# Side-chain replacements in a minibinder for a Comamonadaceae translational machinery protein

The starting design was an 80-residue minibinder, modelled with two helices and two strands lying against a translational machinery protein from Comamonadaceae.

Target: MAFIHAVIWLDHHHAHVIEFDPEHTQEHHLQAHGHNTRQHRSEVRSEHEFFAQVCDAVADMASILVTGAHKVQADFRHYIEKHRPSLAPKISGWETVDHPTAAQLVARARHRQHQAANGLLTRS

Starting design: SREELRREFRRLLEKFRKNPKFVRALEELFRKIKSEEELRNFVAVLKIMAKYGRKMFLPLEVKVDGEYWTLGVKPEDIAQ

In silico complex, binder last:
């Protein structure tokens, strides 16, 4: 069965992407390096290539919760707005989380859905 | 076009008519939208909610007049 929810934890070098529904999960790990030569790469270009991989991994989802440190989230939000605007309407929110396990990420994402199940409109 | 997006918004509101408070909130946000980019995003979010929100609660973020809001509506309140 195809998943429609994802939760992401990321920093500037790694991402842990978990697709889930009420009963099942599927995990993916992404890394920023191993695909480049250092001679021809800037920090910005390397970061954008990594963010593109993350976006591609969740491109088919309907709802994506993004987690990670505040700075990487701000950088990733800017990347999405500028370079992947079609992904923007799929973002459900942004939460700061420090080095969670996969189980902690899934639990957080499911709990958030339970809290929001009352259908309230909120300001972020 | 901006007029086409506005027409699409009015059509999408019918999907949420079971929750009149949500519809009123959407109408209030719609009036605050300043740009075609924000309107396009707003309509895209509502389309996703209408398409998938009957299966599972889908909280999604919109940008309206430079500010961010989280929209959510219960699956049972989405028509069809």
């Amino acid at each position: 069965m195809a998943f429609i929810h994802a939760v992401i934890w990321l920093d500037h070098h790694h991402a842990h992407v978990i697709e889930f529904d009420p009963e099942h999960t599927q995990e993916h790990h992404l890394q920023a390096h191993g695909h480049n030569t250092r001679q021809h790469r800037s920090e910005v270009r390397s970061e954008h290539e990594f963010f593109a991989q993350v976006c591609d991994a969740v491109a088919d989802m309907a709802s994506i919760l993004v987690t990670g440190a505040h700075k990487v989230q701000a950088d990733f939000r800017h990347y999405i707005e500028k370079h992947r605007p079609s992904l923007a309407p799929k973002i459900s929110g942004w939460e700061t989380v420090d080095h969670p396990t996969a189980a902690q990420l899934v639990a957080r994402a499911r709990h958030r859905q339970h809290q929001a199940a009352n259908g309230l409109l909120t300001r972020s | 076009s901006r007029e086409e997006l506005r027409r699409e918004f009015r059509r999408l509101l019918e999907k949420f008519r079971k929750n009149p408070k949500f519809v009123r909130a959407l109408e209030e946000l719609f009036r605050k939208i300043k740009s075609e980019e924000e309107l396009r995003n707003f309509v895209a979010v509502l389309k996703i909610m209408a398409k998938y929100g009957r299966k599972m609660f889908l909280p999604l973020e919109v940008k309206v007049d430079g500010e961010y809001w989280t929209l959510g509506v219960k699956p049972e309140d989405i028509a069809q």

On binder helix 2, A25 and L29 met target L121. On helix 3, A44, V45, I48 and Y52 covered target I4, A62, P89 and K90. In the following loop, M56 touched target H5 and P22, and F57 lay against target Q113 and A117.

The strands supplied the polar contacts. E61, on strand 1, formed a salt bridge with target R77 and hydrogen bonds with target I91 and W94. On strand 2, Y68 and T70 paired backbone to backbone with the target's tail, while E67 formed a salt bridge with target R123.

All structures and outcomes here came from computational prediction, and none was measured. Each mutant was built on the best design so far, called the reference, and compared with it.

## A44I and F57W

The predicted consequence of A44I with F57W for complex formation was a large loss. A44 had rested on target P89, and F57 on target Q113 and A117. Both side chains grew, and the mutant could not be placed reliably. Crowding was a possible cause, but neither replacement could be blamed individually.

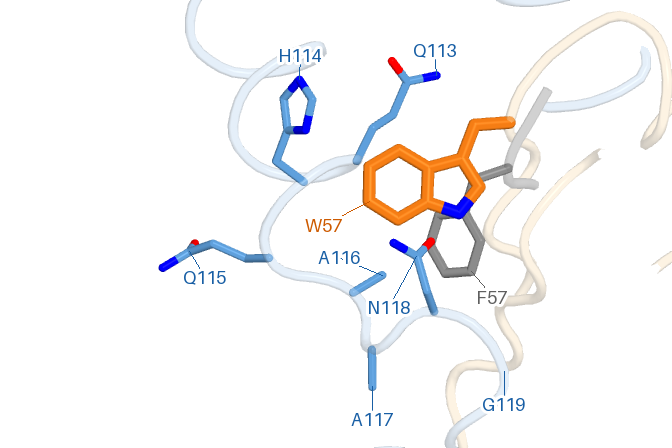
F57W near target Q113 and A117, with the old side chain gray, the new one orange and target residues blue. Here and below, any dashes link polar atoms that lie close in one sampled model; the description keeps to bonds found in a majority of the models.

## P59A

The binder with P59A was expected to bind far less avidly than the reference. P59, on strand 1, had only grazed target S63, S92 and R112, yet no dependable complex emerged without it. Those faint contacts did not explain the loss. Proline's rigidity may have mattered in this particular sequence.

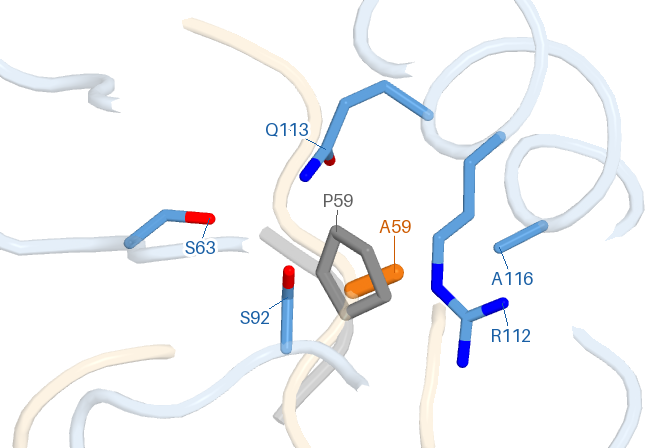
P59A beside target S63, S92 and R112.

## Y68H

The way I see it, Y68H was a predicted loss for binding. Histidine kept the backbone pairing with target S124 and the packing against target R77, but traded a hydrogen bond to target E81 for one to target R77. The shorter ring probably could not span both partners.

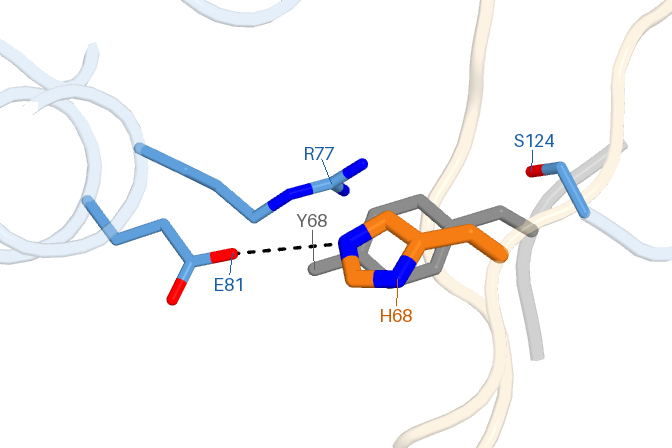
Y68H with target R77, E81 and S124.

## E61D

For complex formation, E61D meant a large computed loss. E61 had tied strand 1 to target R77, I91 and W94, whereas the mutant had no well-defined binding arrangement. Aspartate kept the charge but was one carbon shorter, suggesting that reach mattered.

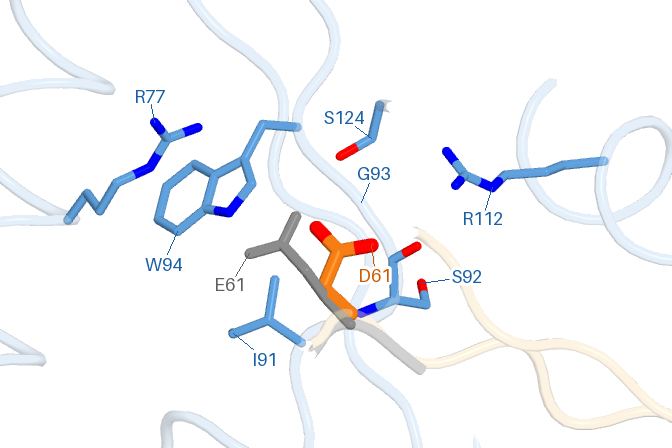
E61D among target R77, I91 and W94.

## V45E and K63Q

With V45E and K63Q, the binder was predicted to bind much less avidly than the reference. V45 had sat against target P89, while K63, on strand 1, had hardly reached target E81. The mutant's placement was uncertain. A charge facing nonpolar proline seemed the likelier problem, although the replacements were not separated.

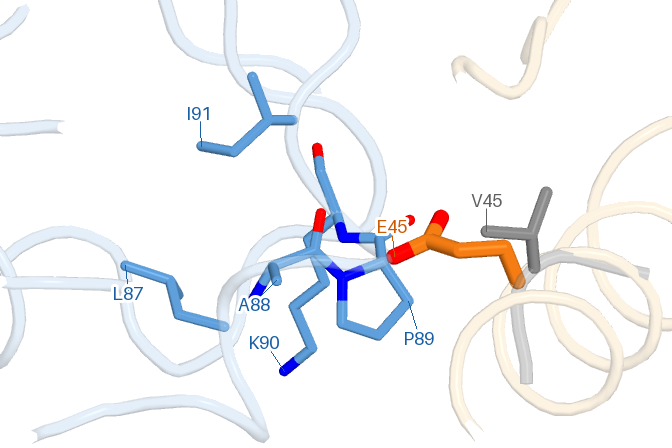
V45E, laid onto the reference's pose, near target P89 and K90.

## M56H and F57N

I read M56H with F57N as a large predicted gain, and this mutant became the reference. H56 lay against target I4 and H5, giving up methionine's contact with target P22, while N57 stayed on target Q113. Elsewhere, the P59 backbone gained a hydrogen bond to target S63, and Y68 gained one to target R77.

A more polar loop may have let the neighbouring strand settle better, but the credit belonged to the pair.

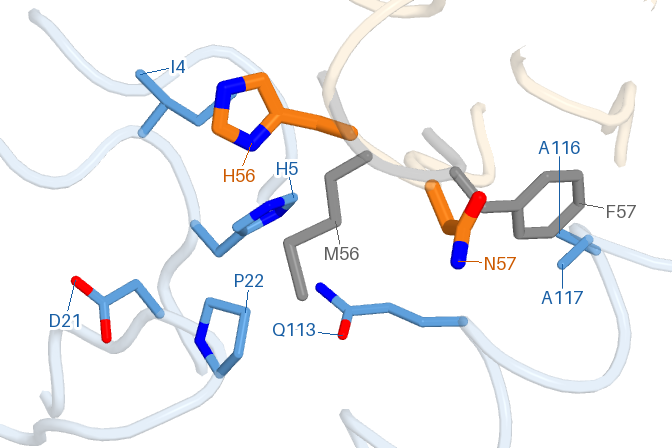
M56H and F57N with target I4, H5, P22 and Q113.

## L60F and K63R

In the modelled complex, L60F with K63R brought a large loss. On strand 1, F60 kept leucine's contacts with target S63 and K90 and added target S92, while R63 found no lasting partner. Backbone hydrogen bonds from P59 to target S63 and from E61 to target I91 disappeared. The bulky ring may have pried the strand away, though it was not tested alone.

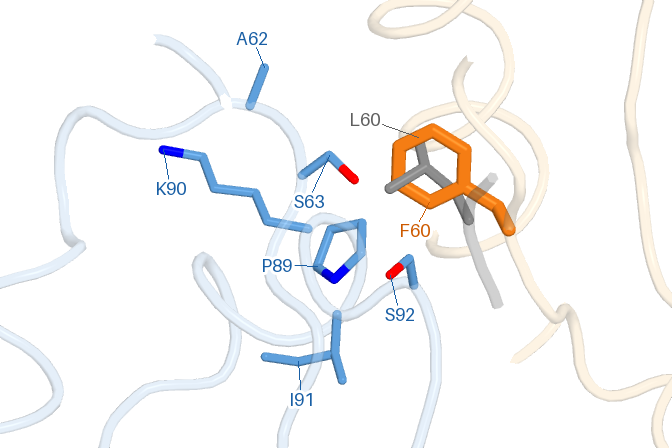
L60F against target S63, K90 and S92.

## K63H and K74T

The binder carrying K63H and K74T was expected to bind less avidly than the reference. K74, in the loop after strand 2, had reached target A117 and N118, but the shorter threonine touched only the first. H63 lost lysine's marginal contact with target E81. Either loss of reach, or the reduced positive charge, could have contributed.

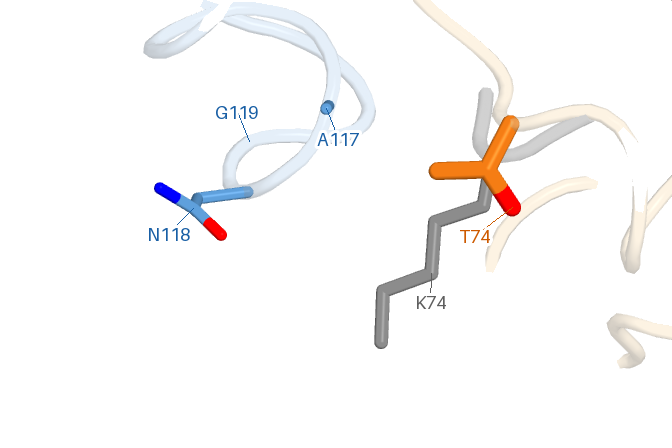
K74T beside target A117 and N118.

## P59A with H56 and N57 in place

As I see it, P59A was a predicted gain this time, and it was carried forward. Alanine gave up proline's packing against target S92, Q113 and A116, but made backbone hydrogen bonds to both target S63 and S92. T70 also gained a hydrogen bond to target R112.

Unlike proline, alanine offered a backbone NH, which plausibly allowed the added bond to target S92. The same replacement had been very damaging in the starting design, so its value depended on the neighbouring loop.

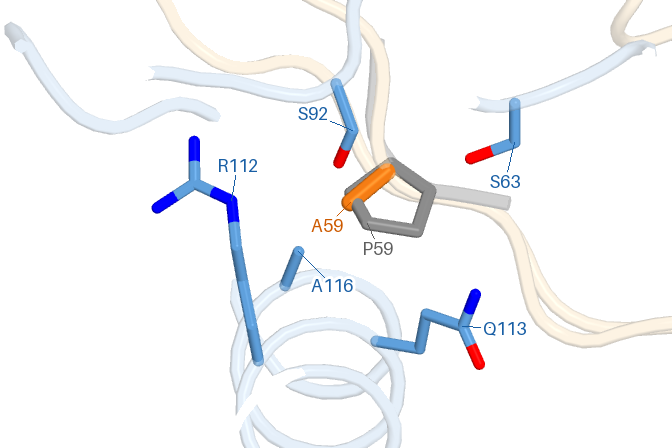
P59A with target S63, S92, Q113 and A116.

## L58F

The computed effect of L58F on complex formation was a loss. On strand 1, leucine had only brushed the target, whereas phenylalanine pressed against target H5, A62 and S63. Both backbone hydrogen bonds of A59 vanished, suggesting that the extra packing came at the cost of the strand's alignment.

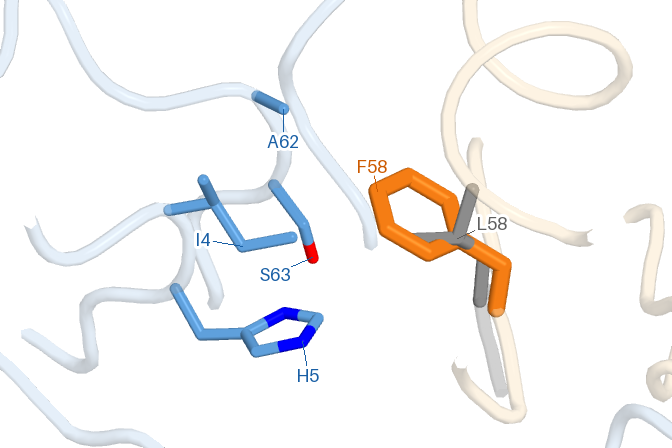
L58F near target H5, A62 and S63.

## N57W

The N57W mutant was predicted to bind about as avidly as the reference, so N57 stayed. Tryptophan extended the contacts from target Q113 and A117 to target H114 and N118, while H56 lost its packing against target H5. A large ring was tolerated in this setting, but covering more of the target helix brought no net benefit.

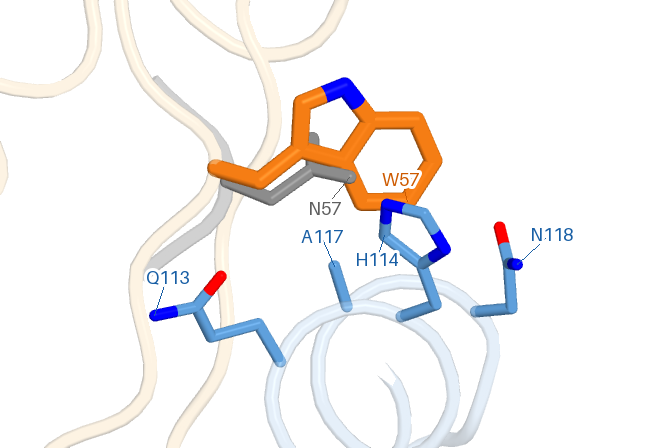
N57W along target Q113, H114, A117 and N118.

## L71M

To my eye, L71M was a non-event for predicted binding, and it was not kept. On strand 2, methionine rested against target L121 just as leucine had, consistent with one medium-sized hydrophobic side chain standing in for another.

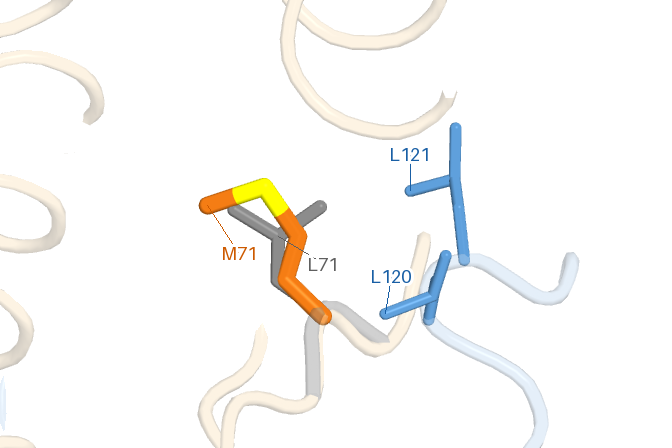
L71M beside target L120 and L121.

## L29F

For modelled complex formation, L29F made no real difference, and the reference stood. The ring did not hold leucine's contact with target L121, while binder N41 gained one with target P89. Either the changes offset each other or this helix 2 contact contributed little.

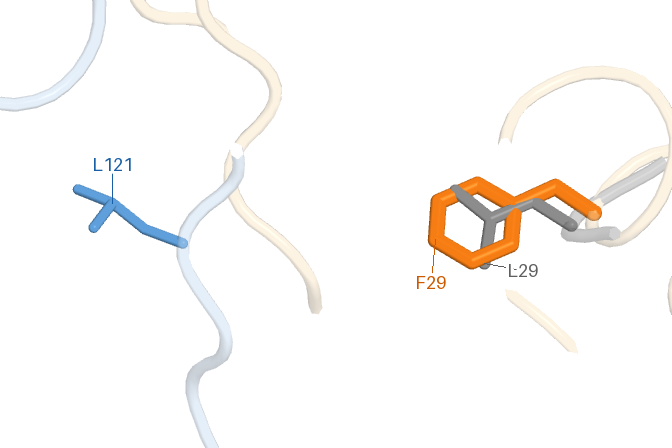
L29F near target L121.

## H56T and W69Y

With H56T and W69Y, the binder was expected to bind about as avidly as the reference, and neither was adopted. Threonine reproduced histidine's packing against target I4 and H5 and its hydrogen bond to the latter. W69 had lain along target L121, T122 and R123, whereas tyrosine only skimmed that tail. The A59 bond to target S63 and the L71 contact with target L121 also went, without evident net cost.

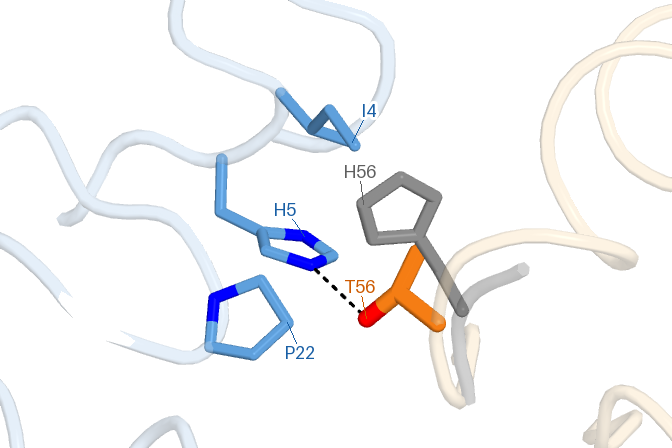
H56T with target I4, H5 and P22.

## L71K

I count L71K as a large predicted loss for binding. Leucine had touched target L121, and with lysine no reliable docking emerged. Because methionine was tolerated, and the previous mutant had lost this contact harmlessly, the likely problem was a charge in nonpolar surroundings.

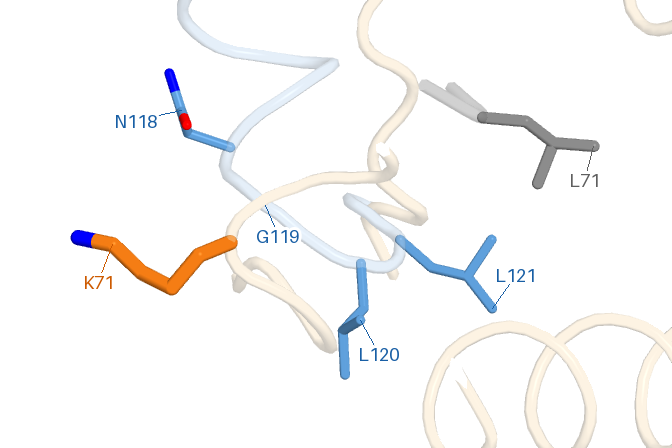
L71K, laid onto the reference's pose, near target L120 and L121.

## L60N and E61D

Together, L60N and E61D produced a computed loss in complex formation. N60 added hydrogen bonds to target S63 and the backbone of target A62 and P89. D61 kept the backbone pairing with target I91 and formed a salt bridge with target R112, but lacked glutamate's links to target R77 and W94. Y68 also lost its hydrogen bond to target R77. Aspartate's short reach again seemed a plausible cause.

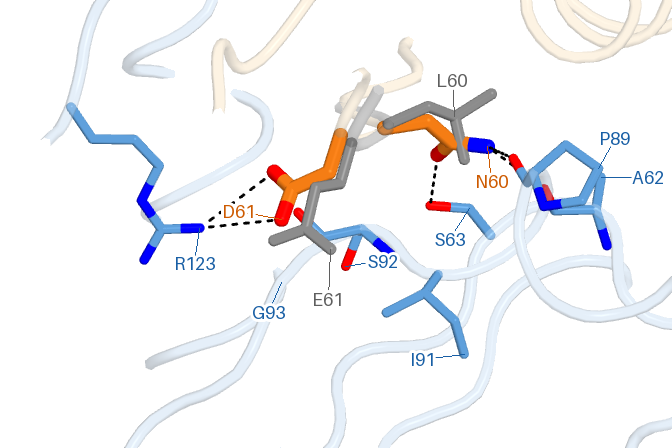
L60N and E61D among target A62, S63, P89 and I91.

## E67M and V73L

The binder with E67M and V73L, both on strand 2, was predicted to bind less avidly than the reference. Methionine touched target R123 but could not form glutamate's salt bridge, and L73, like valine, made only glancing contacts. The salt bridge from E61 to target R77 also went, as did hydrogen bonds to target S92 and R112. A thinner polar network probably explained the result, though neither replacement was isolated.

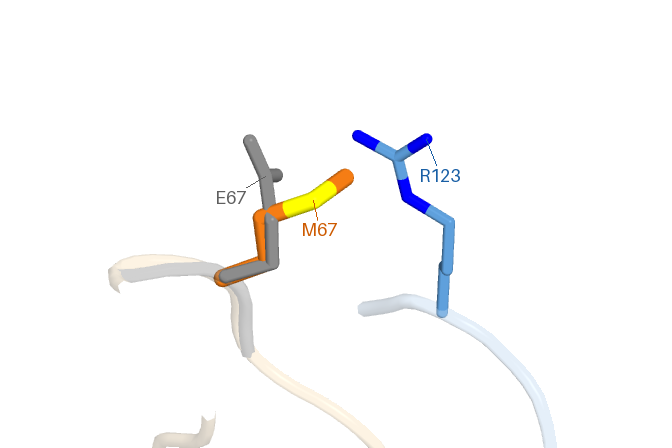
E67M beside target R123.

## A59F

In my reading, A59F was a predicted loss for binding. The ring lay against target S92, R112, Q113 and A116, but both of alanine's backbone hydrogen bonds disappeared, along with the bond from T70 to target R112. As at binder position 58, bulk seemed to displace more useful polar contacts.

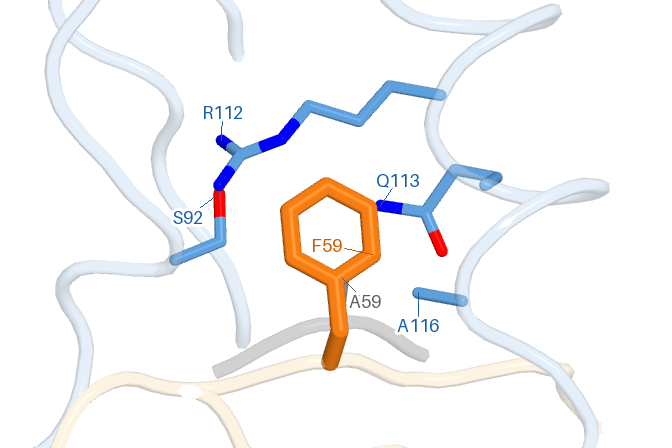
A59F among target S92, R112, Q113 and A116.

## The final design

The best design carried M56H, F57N and P59A. It was predicted to bind far better than the starting design, with a confidently modelled interface.

Final sequence: SREELRREFRRLLEKFRKNPKFVRALEELFRKIKSEEELRNFVAVLKIMAKYGRKHNLALEVKVDGEYWTLGVKPEDIAQ

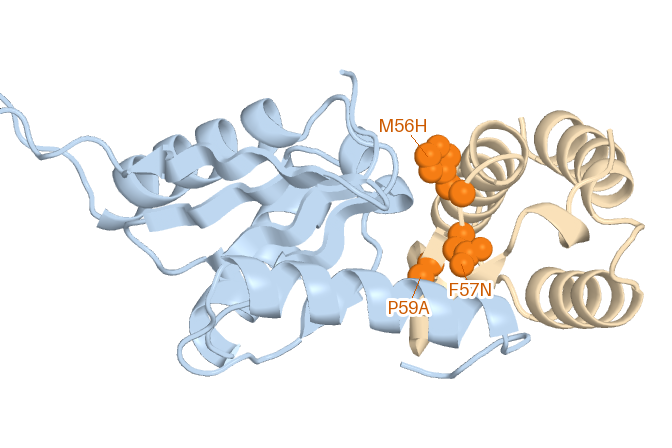
The final complex, with the target pale blue, the binder pale orange and the side chains of H56, N57 and A59 as orange spheres.

## What this target wanted from a binder

The predictions favored a strand 1 that lay close enough for backbone hydrogen bonds to target S63, I91 and S92. Small alanine served best at binder position 59, but only after the loop carried H56 and N57. Threonine, which also hydrogen-bonded to target H5, appeared acceptable at position 56, and tryptophan was tolerated at 57 in the final background.

The favored polar contacts used long side chains: E61 for target R77 and W94, and Y68 for target R77 and E81. Paired replacements gave weaker support for E67 opposite target R123 and for K74 near target A117. T70, never varied, held the target's tail. Nonpolar leucine or methionine suited position 71 beside target L121, and the best design retained A44, V45 and I48 over target P89.

The predictions argued against phenylalanine at binder positions 58, 59 and probably 60, against shorter side chains at 61 and 68, and against charge at 71 and possibly 45. Extra packing did not pay when it cost strand 1 its backbone hydrogen bonds.